# Heavy- and light-chain replacements against a BFD-like [2Fe-2S]-binding domain

The target is the BFD-like [2Fe-2S]-binding domain-containing protein from Brachyspira.

Target sequence: MFEKNLNSTICFCKNIKYKEVIDAIKENNYTTLEEVMHHTKAGITCWSCRGDIKDLLEEYKKTGKILSIKNQ

Starting antibody Fv, numbered sequentially along each chain: VH: QVQLVESGGGSVQPGRSLRLSCEASGFTFSDSSMHWVRQPPGKGLEWVSSIYPDFDDIAYADSVKGRFTISRDNARNSLYLQMNSLRLEDTAFYYCAKGTFDDETYGYRLEYWGQGTLVTVSS VL: QSVLTQPPSASGTPGQRVTISCSGSSSNIGATPVYWYQQLPGTAPKLLIYRNDERPSGVPDRFSGSRSGTSASLAISGLRSEDEADYYCAAPPSRETDGQVFGTGTKVTVL

Computed backbone of the complex, before any changes:
């Protein structure tokens, strides 16, 4: 099983990396999937990544951080 | 108590322009996605355009891209559709609708609709 | 350009069960939630079903929805004269837009 990192792609249809989404969440304190999708364009086209984005939001909501995705 | 009232429909010749308005009440307009859906007389529904709240995001159906412009004025609780270069096939009832985002299925439902305004394009 | 295919009409007598099919593809019904809209004669559409099978407040439980594979179905049990209307399925495309793809519409007639 491979580990995802900040350079891994979260939205394949728009070629958006985890870093872009995580940075947006942290810099703006987004709390909803709707905010993240429309501000980053991740998930707007490909529905498959909406659950992944939601998971990042839930981690941030619970802990104030997103540490499940490593810098590599 | 949600109300949506469209206006601005009418008869015009091909190539001309019209601007539709939708006045909203009974909800926090600035927090809601807003949508235009059209229906040619005696035919089915066709999505036209969507605008989202403070996200600056807009979407158009391919059939209207480059000709129609959706906009909103949150201070006036108003949604607009500027329709340029109108064609015969743009003849339809135009409805505005309030969308609601669903956190479980990640989609938008068109929860409340106005009564529609008729646009007729004919020579 | 995509469209969800529905039968053009369906009919029943009061008390019967009527079903309306909605055929799509893996790029819409197969991947995204299904909605149903009721349009009474001369009126605007009204949301009837969302999340494939959920009813908004005020929609009677004789309306039910389902989805299987790339198809969806609306059932009206205990058919009443006030159910005479056009019914549209809808689903967002899974690519390129937040819009909706509507079905071709089914006119339900109560005999």
């Amino acid at each position: 099983m491979f580990e995802k990192n900040l350079n891994s792609t979260i939205c394949f249809c728009k070629n958006i990396k985890y870093k872009e989404v995580i940075d947006a969440i942290k810099e703006n304190n987004y709390t909803t999937l709707e905010e993240v999708m429309h501000h980053t364009k991740a998930g707007i086209t490909c529905w498959s990544c909406r659950g992944d984005i939601k998971d990042l939001l839930e981690e941030y909501k619970k802990t104030g951080k997103i540490l499940s995705i490593k810098n590599q | 108590q949600v109300q949506l009232v469209e206006s601005g429909g009418g008869s015009v010749q091909p190539g001309r322009s019209l601007r539709l308005s939708c006045e909203a009440s009974g909800f926090t307009f600035s927090d809601s996605s807003m949508h235009w859906v059209r229906q040619p007389p005696g035919k089915g529904l066709e999505w036209v355009s969507s605008i989202y709240p403070d996200f600056d995001d807009i979407a158009y159906a391919d059939s209207v891209k480059g000709r129609f412009t959706i906009s909103r004025d949150n201070a006036r609780n108003s949604l607009y559709l500027q329709m340029n270069s109108l064609r015969l096939e743009d003849t339809a009832f135009y409805y505005c609708a309030k969308g609601t985002f669903d956190d479980e299925t990640y989609g938008y439902r068109l929860e409340y609709w106005g009564q529609g305004t008729l646009v007729t394009v004919s020579s | 350009q995509s469209v969800l295919t529905q039968p053009p009409s369906a009919s029943g007598t009061p008390g019967q069960r009527v079903t309306i099919s909605c055929s799509g593809s893996s790029s819409n019904i197969g991947a995204t939630p299904v909605y149903w809209y009721q349009q009474l004669p001369g009126t605007a559409p009204k949301l009837l079903i969302y999340r494939n099978d959920e009813r908004p407040s005020g929609v009677p439980d004789r309306f039910s929805g389902s989805r299987s594979g790339t198809s969806a179905s609306l059932a009206i049990s205990g058919l009443r004269s006030e159910d005479e209307a056009d019914y549209y399925c809808a689903a967002p495309p899974s690519r390129e837009t937040d819009g909706q793809v509507f079905g071709t519409g089914t006119k339900v007639t109560v005999l």

Nothing described here has been made or tested in a laboratory; the structures and the binding outcomes alike are computed predictions.

## Light-chain Asp98→Val

Asp98 sits in CDR-L3, where it only grazes the target's Ile44. The replacement exchanges a charged side chain for a small hydrophobic one.

After Asp98→Val, the binder is predicted to bind as before, so the running best keeps Asp98. In the model, Val98 lightly touches Ile44 and Thr45, and the neighboring light-chain Thr97 gains a backbone-to-backbone hydrogen bond with Thr45. Heavy-chain Phe55, however, loses its contact with His38. These small gains and losses may roughly cancel.

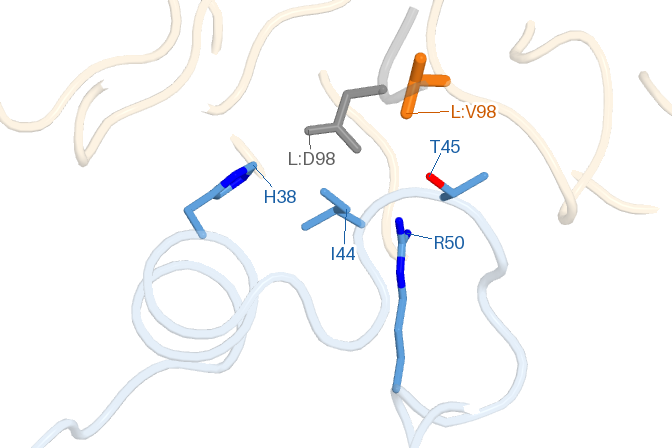
Light-chain Asp98→Val near target residues His38, Ile44, Thr45 and Arg50, with the old side chain in gray, the new one in orange and the target in blue. These views use one predicted model apiece and draw its polar contacts as dashes; some don't hold up in repeat predictions, and the text doesn't count them.

## Heavy-chain Asp57→Asn with light-chain Asp98→Gly

Heavy-chain Asp57, in CDR-H2, hydrogen-bonds to the target's His38 and forms a salt bridge with Lys41. Light-chain Asp98 still makes only its slight contact with Ile44. This variant neutralizes the first and strips the side chain from the second.

If both replacements are made, the binder is predicted to bind the target worse, and neither is kept. The new contacts cannot be read reliably from the model. Asn is close to Asp in size but has no charge to offer Lys41, a plausible source of the loss, though the pair leaves the blame shared.

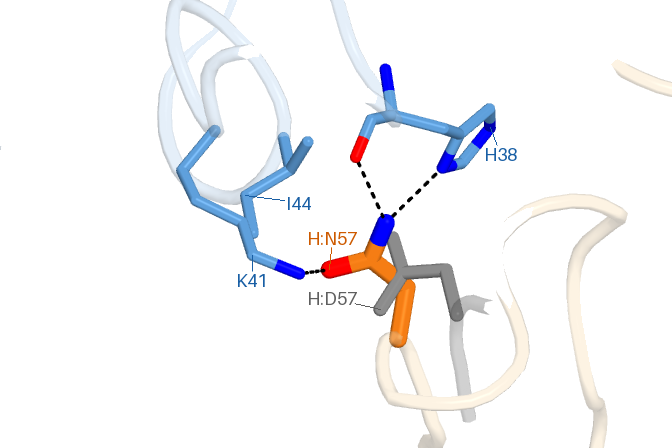
Heavy-chain Asp57→Asn near target residues His38, Lys41 and Ile44.

## Heavy-chain Tyr52→Ser and Tyr108→Asn

Tyr52, in CDR-H2, rests against the target's His38. Tyr108, in CDR-H3, hydrogen-bonds to both Glu34 and His38 and lies against Glu34. Both replacements are smaller, polar and non-aromatic.

Regarding the target, this variant is predicted to be a far worse binder than the running best, which stays unchanged. No trustworthy arrangement emerges for the new side chains. Two aromatic surfaces disappear together, which probably hurts, but the pair cannot show which matters more.

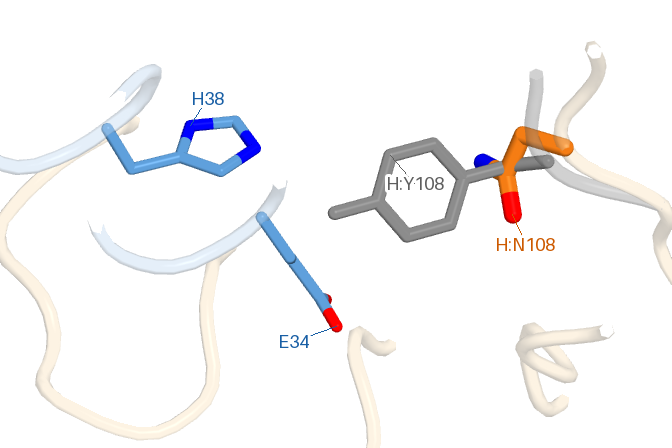
Heavy-chain Tyr108→Asn, laid onto the earlier design's pose, near target residues Glu34 and His38.

## Heavy-chain Tyr108→Val with light-chain Asp98→Gly

Tyr108 again starts with its hydrogen bonds to the target's Glu34 and His38, and light-chain Asp98 with its faint touch on Ile44. Val keeps some hydrophobic character at 108 but has neither a ring nor a hydroxyl; Gly removes the side chain at 98.

The double mutant should, by prediction, bind the target far less avidly than the running best, and it is set aside. The model does not settle on a dependable interface. Val's side chain cannot form the hydrogen bonds Tyr108 makes, a likely contributor, although Gly98 may add to the damage.

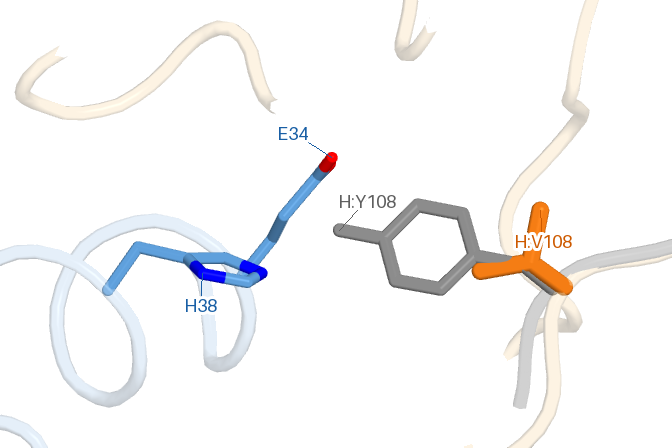
Heavy-chain Tyr108→Val, laid onto the earlier design's pose, near target residues Glu34 and His38.

## Light-chain Glu96→Asp and Thr97→Ser

These neighbors sit in CDR-L3. Glu96 brushes the target's Thr45, while Thr97 has no lasting contact. Each replacement keeps the chemical character of the original but trims its size.

The variant shows improved predicted binding to the target, and both replacements are carried forward. Asp96 now makes light contact with Thr45, Cys46 and Trp47, and the backbone of Ser97 hydrogen-bonds to Trp47. The smaller side chains may let this loop settle closer to the target; the two effects are not separated.

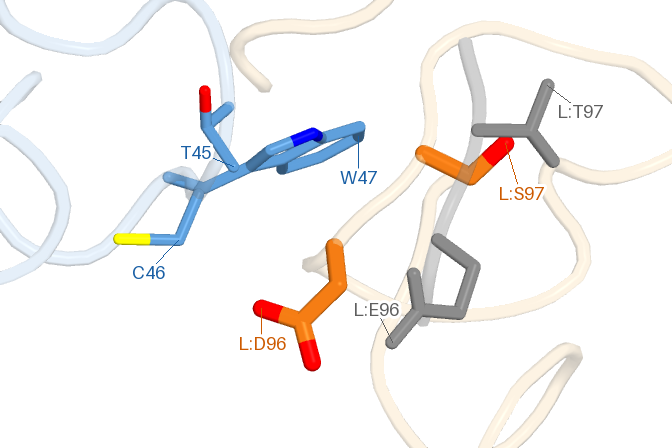
Light-chain Glu96→Asp and Thr97→Ser, with the old binder laid onto the new pose, near target residues Thr45, Cys46 and Trp47.

## Heavy-chain Phe55→Trp and Asp57→Ser

In CDR-H2, Phe55 lies against the target's His38 and His39, and Asp57 holds its hydrogen bond to His38 and salt bridge with Lys41. The variant enlarges the aromatic group at 55 and removes the charge at 57.

There is reason to expect that this pair makes binding to the target much weaker, so the running best stands. The altered loop has no reliable predicted placement. Ser cannot replace Asp57's charge beside Lys41, and the bulkier Trp may also fit poorly.

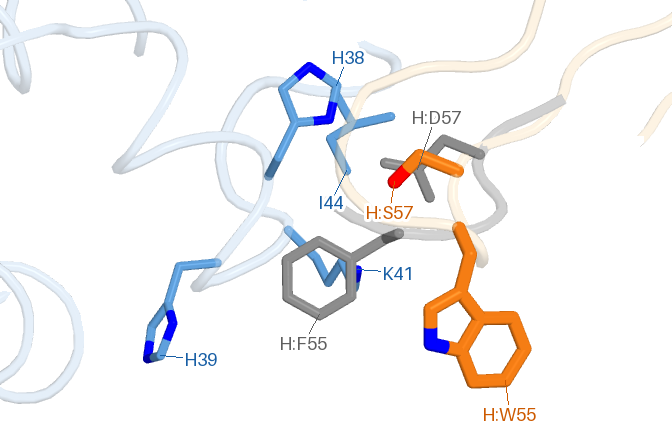
Heavy-chain Phe55→Trp and Asp57→Ser near target residues His38, His39, Lys41 and Ile44.

## Light-chain Arg95→Val

Arg95, in CDR-L3, lies against the target's Trp47 and shares a backbone-to-backbone hydrogen bond with it. Val is shorter and uncharged.

After Arg95→Val, the binder is predicted to bind much more loosely, and Arg95 is retained. The model offers no dependable contacts for Val95. Because this is a single replacement, the predicted loss belongs to position 95 itself; Val lacks both the length and the charge of Arg, and either could matter.

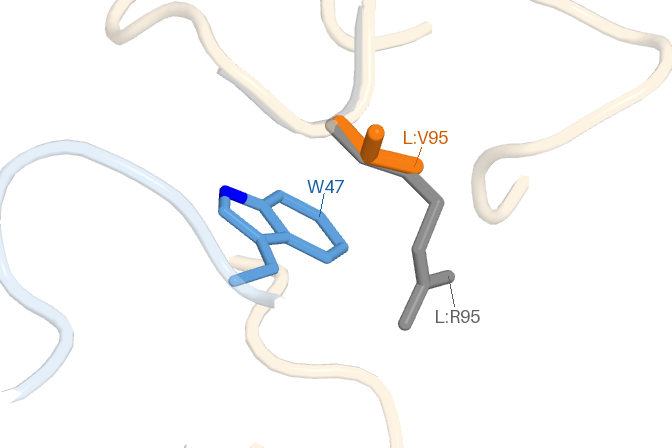
Light-chain Arg95→Val, laid onto the earlier design's pose, near target residue Trp47.

## Light-chain Ser97→Trp and Asp98→Ile

In the running best, the backbone of Ser97 hydrogen-bonds to the target's Trp47. Asp98 now does more than in the starting design: it hydrogen-bonds to Trp47 and forms a salt bridge with Arg50. The variant puts two larger, more hydrophobic side chains here.

If both replacements are made, the binder is predicted to bind the target far worse; neither is adopted. Their contacts remain unresolved. Ile98 cannot pair with Arg50's charge, and Trp97 may crowd the loop, so either or both could be responsible.

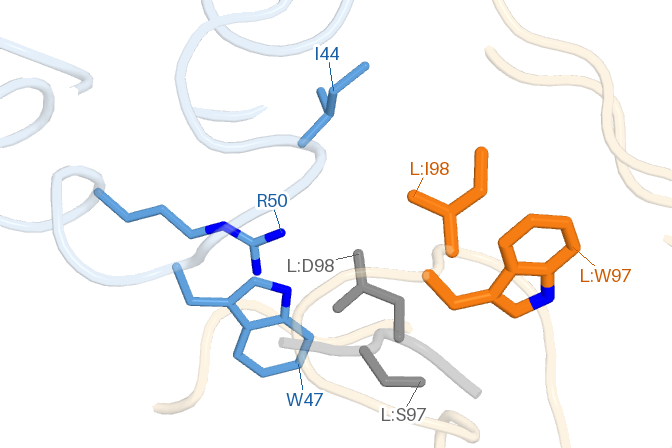
Light-chain Ser97→Trp and Asp98→Ile near target residues Ile44, Trp47 and Arg50.

## Heavy-chain Phe55→Trp with Gly107→Met

Phe55 rests on the target's His38 and His39. Gly107, in CDR-H3, makes only a marginal contact with Trp47. Both replacements add bulk.

Regarding the target, this variant is predicted to be a much worse binder than the running best, which does not change. The new side chains cannot be placed with confidence. Added size at one or both sites is the likeliest problem, but the test does not separate them.

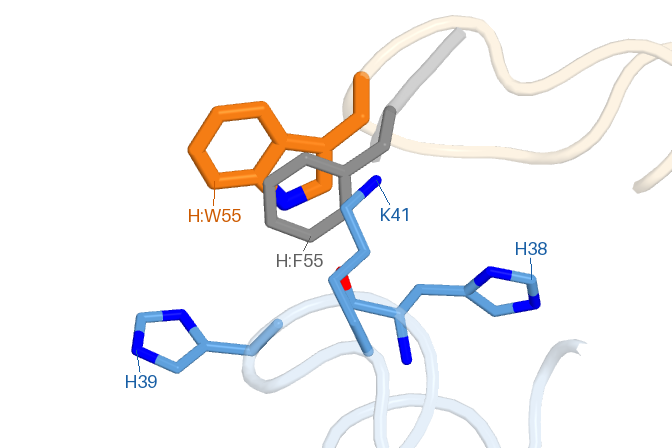
Heavy-chain Phe55→Trp, laid onto the earlier design's pose, near target residues His38, His39 and Lys41.

## Heavy-chain Phe55→Ala

This replacement cuts the CDR-H2 aromatic side chain, with its contacts to the target's His38 and His39, down to a single methyl group.

The Phe55→Ala mutant should, by prediction, bind the target more avidly than the running best, and Ala55 is carried forward. Ala55 has no lasting target contact, so the contacts do not explain the gain. One possibility is that a large side chain is a poor fit here.

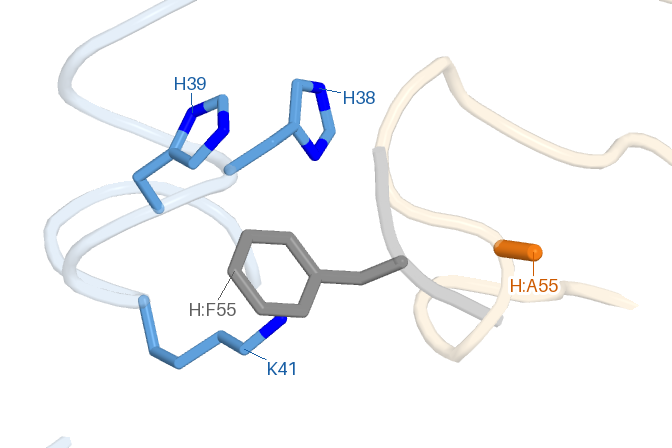
Heavy-chain Phe55→Ala near target residues His38, His39 and Lys41.

## Heavy-chain Ser33→Val with light-chain Thr32→Tyr

Heavy-chain Ser33, in CDR-H1, lightly touches the target's Glu34. Light-chain Thr32, in CDR-L1, sits against Trp47. Val makes the first site hydrophobic, and Tyr makes the second much larger.

The variant shows strongly reduced predicted binding to the target, and both original residues stay. The model gives no firm contacts for either newcomer. Tyr32 may be too large for its place beside Trp47, but Val33 could be equally at fault.

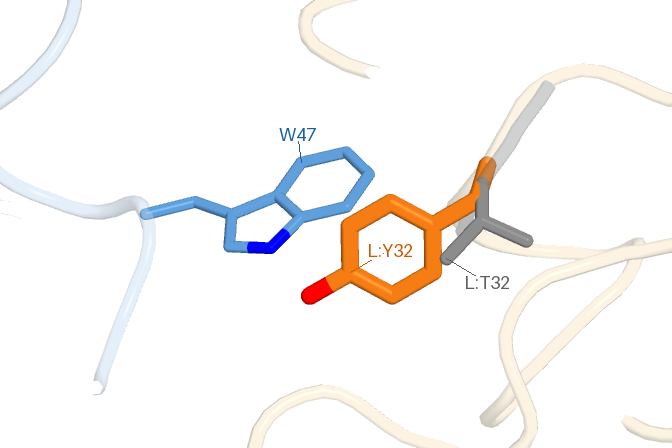
Light-chain Thr32→Tyr, laid onto the earlier design's pose, near target residue Trp47.

## Heavy-chain Ser33→Glu with light-chain Ser97→Met

Ser33 again starts with its slight contact to the target's Glu34, and light-chain Ser97 with its backbone hydrogen bond to Trp47. Glu brings a negative charge to 33; Met brings a long hydrophobic chain to 97.

There is reason to expect that the pair makes binding to the target far weaker, so neither is taken up. No reliable contacts are predicted. Glu33 would place like charge near Glu34, a probable penalty, while Met97's share remains unknown.

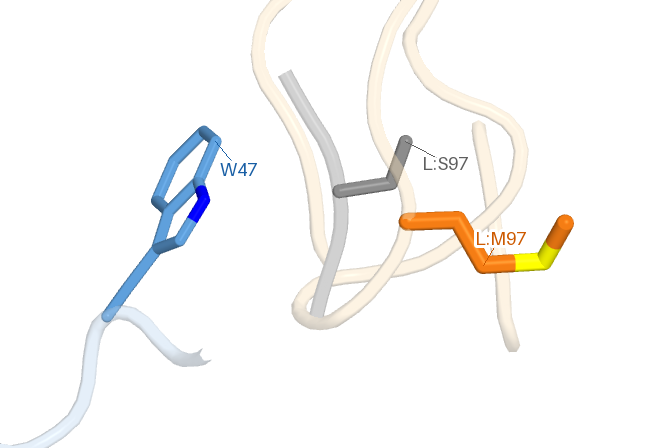
Light-chain Ser97→Met, laid onto the earlier design's pose, near target residue Trp47.

## Heavy-chain Arg109→Tyr with light-chain Asp98→Asn

Heavy-chain Arg109, in CDR-H3, has no lasting target contact. Light-chain Asp98 hydrogen-bonds to the target's Trp47 and forms a salt bridge with Arg50. Asn is similar in size to Asp but neutral.

After these replacements, the binder is predicted to bind tighter, and both are carried forward. Asn98 hydrogen-bonds to the backbone of Ile44 and to Arg50, whereas Tyr109 still makes no steady contact. Heavy-chain Asp57 also gains contact with Ile44, while Pro53 loses its contact with Glu34. Asn98's new hydrogen bonds may help, but Tyr109 could contribute indirectly.

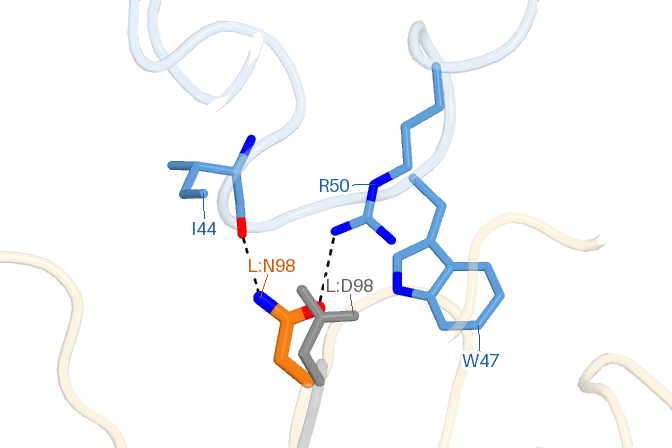
Light-chain Asp98→Asn near target residues Ile44, Trp47 and Arg50.

## Heavy-chain Phe101→Tyr

Phe101, in CDR-H3, lies against the target's Leu33, Glu34 and Met37. Tyr keeps the ring and adds a hydroxyl.

If Phe101→Tyr is made, the binder is predicted to bind the target far worse, and Phe101 stays. The model does not place Tyr101 reliably. As the only change, it points to the hydroxyl: a polar group may be costly beside Leu33 and Met37.

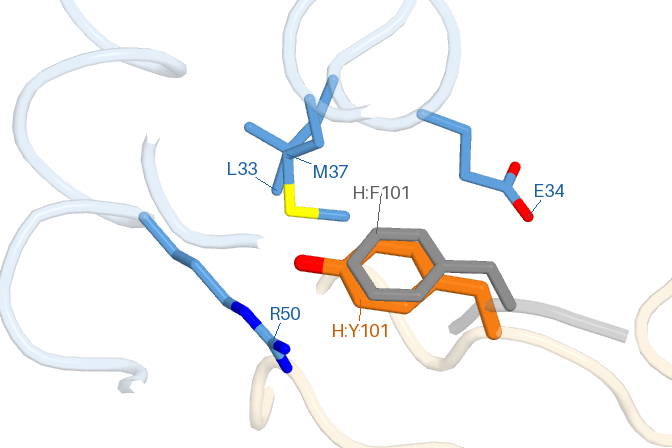
Heavy-chain Phe101→Tyr near target residues Leu33, Glu34, Met37 and Arg50.

## Heavy-chain Asp57→Phe with light-chain Arg95→Ile

Heavy-chain Asp57 hydrogen-bonds to the target's His38, bridges to Lys41 and touches Ile44. Light-chain Arg95 holds Trp47 through side-chain contact and a backbone-to-backbone hydrogen bond. Both replacements are hydrophobic.

Regarding the target, this variant is predicted to be a far worse binder than the running best, which remains in place. Phe57 lies against Thr45 instead, while Ile95 keeps both interactions with Trp47. Heavy-chain Tyr52 and Asp56 gain contacts with Ile44, and Asp56 also hydrogen-bonds to His38. These gains evidently do not compensate; losing Asp57's charge near Lys41 is a likely cost.

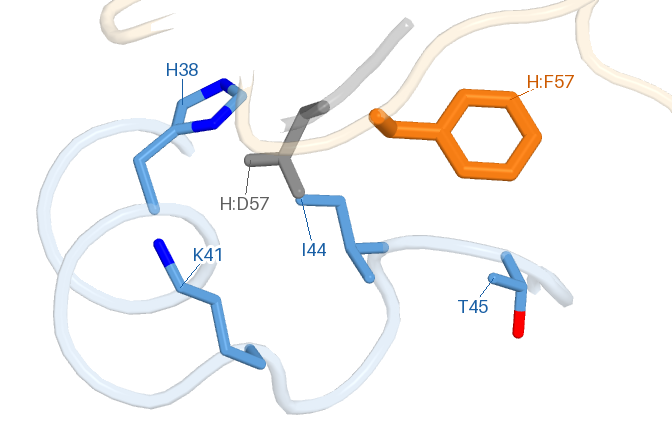
Heavy-chain Asp57→Phe near target residues His38, Lys41, Ile44 and Thr45.

## Light-chain Asp96→Gly

Asp96, in CDR-L3, makes light contact with the target's Thr45, Cys46 and Trp47. Gly removes its side chain and charge.

The Asp96→Gly mutant should, by prediction, bind the target far less avidly than the running best, so Asp96 is kept. No dependable new pose emerges. Asp96's modest contacts do not fully explain so large a loss; Gly may also make the loop too flexible.

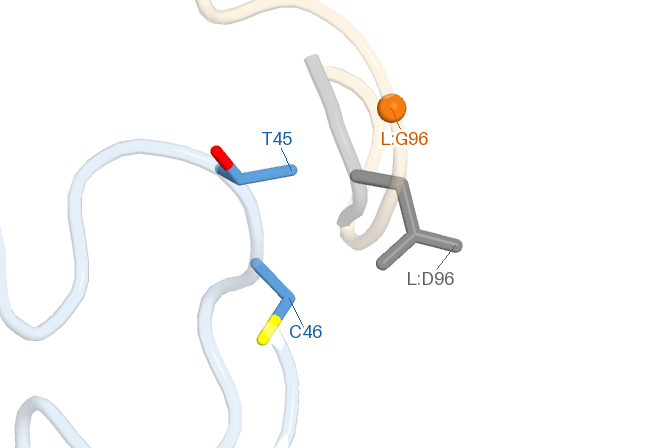
Light-chain Asp96→Gly near target residues Thr45 and Cys46.

## Heavy-chain Tyr52→Val and Gly99→Ala

Tyr52, in CDR-H2, rests against the target's His38, while Gly99, in CDR-H3, has no steady target contact. Val is smaller than Tyr and hydrophobic; Ala adds one methyl group.

The variant shows improved predicted binding to the target, and both replacements are carried forward. Val52 now meets Ile44, a sensible hydrophobic match, while Ala99 still has no steady contact. Asp57 exchanges its interactions with His38, Lys41 and Ile44 for a salt bridge with Lys14 and a hydrogen bond to Thr45, and Asp56 gains contact with Lys41. Credit belongs to the pair.

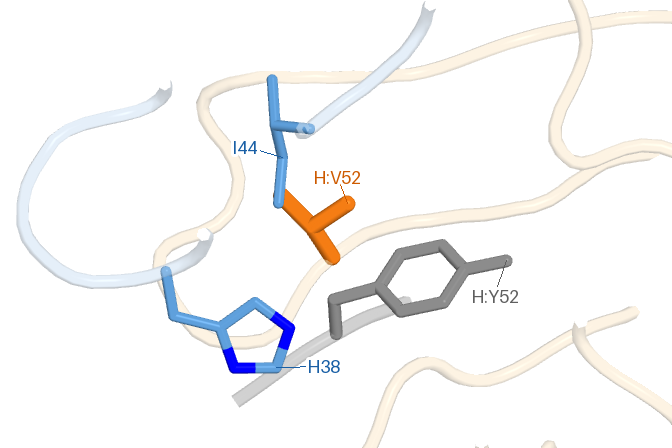
Heavy-chain Tyr52→Val near target residues His38 and Ile44.

## The final design

This last variant is the overall best, with predicted binding far better than the starting design's. Its modelled interface carries moderate confidence.

Final heavy and light chains: VH: QVQLVESGGGSVQPGRSLRLSCEASGFTFSDSSMHWVRQPPGKGLEWVSSIVPDADDIAYADSVKGRFTISRDNARNSLYLQMNSLRLEDTAFYYCAKATFDDETYGYYLEYWGQGTLVTVSS VL: QSVLTQPPSASGTPGQRVTISCSGSSSNIGATPVYWYQQLPGTAPKLLIYRNDERPSGVPDRFSGSRSGTSASLAISGLRSEDEADYYCAAPPSRDSNGQVFGTGTKVTVL

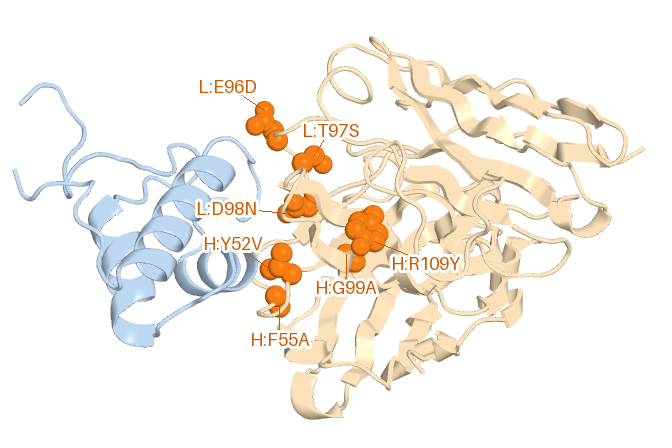
The whole final complex, with the target in pale blue, the binder in pale orange and the side chains that differ from the start as orange spheres.

## What this target wants from a binder

The predictions favor a heavy chain that covers the target's Leu33–His38 stretch with aromatic residues. Phe101 should stay purely hydrophobic, since adding only a hydroxyl is predicted to be very costly. Tyr108 pairs its ring with hydrogen bonds to Glu34 and His38; Asn and Val both fare badly there, though always alongside another change. Tyr106 was never varied, but it spans Leu33, Arg50, Gly51 and Lys54 in the final model.

CDR-H2 calls for acidic residues facing the target's lysines. Asp54 and Asp56 form salt bridges with Lys41, and Asp57 with Lys14. Every replacement of Asp57 accompanies a predicted loss, though never alone. Bulk is less welcome nearby: Ala55 is favored on its own, while Trp55 appears only in losing pairs. Val52 suits Ile44 in a winning pair, but Ser52 belongs to a losing one.

On the light chain, Trp47 is the center. Thr32, Pro33, Pro92 and Arg95 all rest against it, and the backbone of Ser97 hydrogen-bonds to it. Arg95 merits keeping, as Val alone is predicted to be very harmful. Asp96 should not become Gly, and Ser97 is best kept small, though its larger replacements were tested only in pairs. At position 98, Asn can hydrogen-bond to Arg50 and the Ile44 backbone; its benefit is not separated from that of heavy-chain Tyr109.

Overall, the predictions advise against removing acidic groups near the lysines, adding polarity beside Leu33 and Met37, or crowding the loop around Trp47.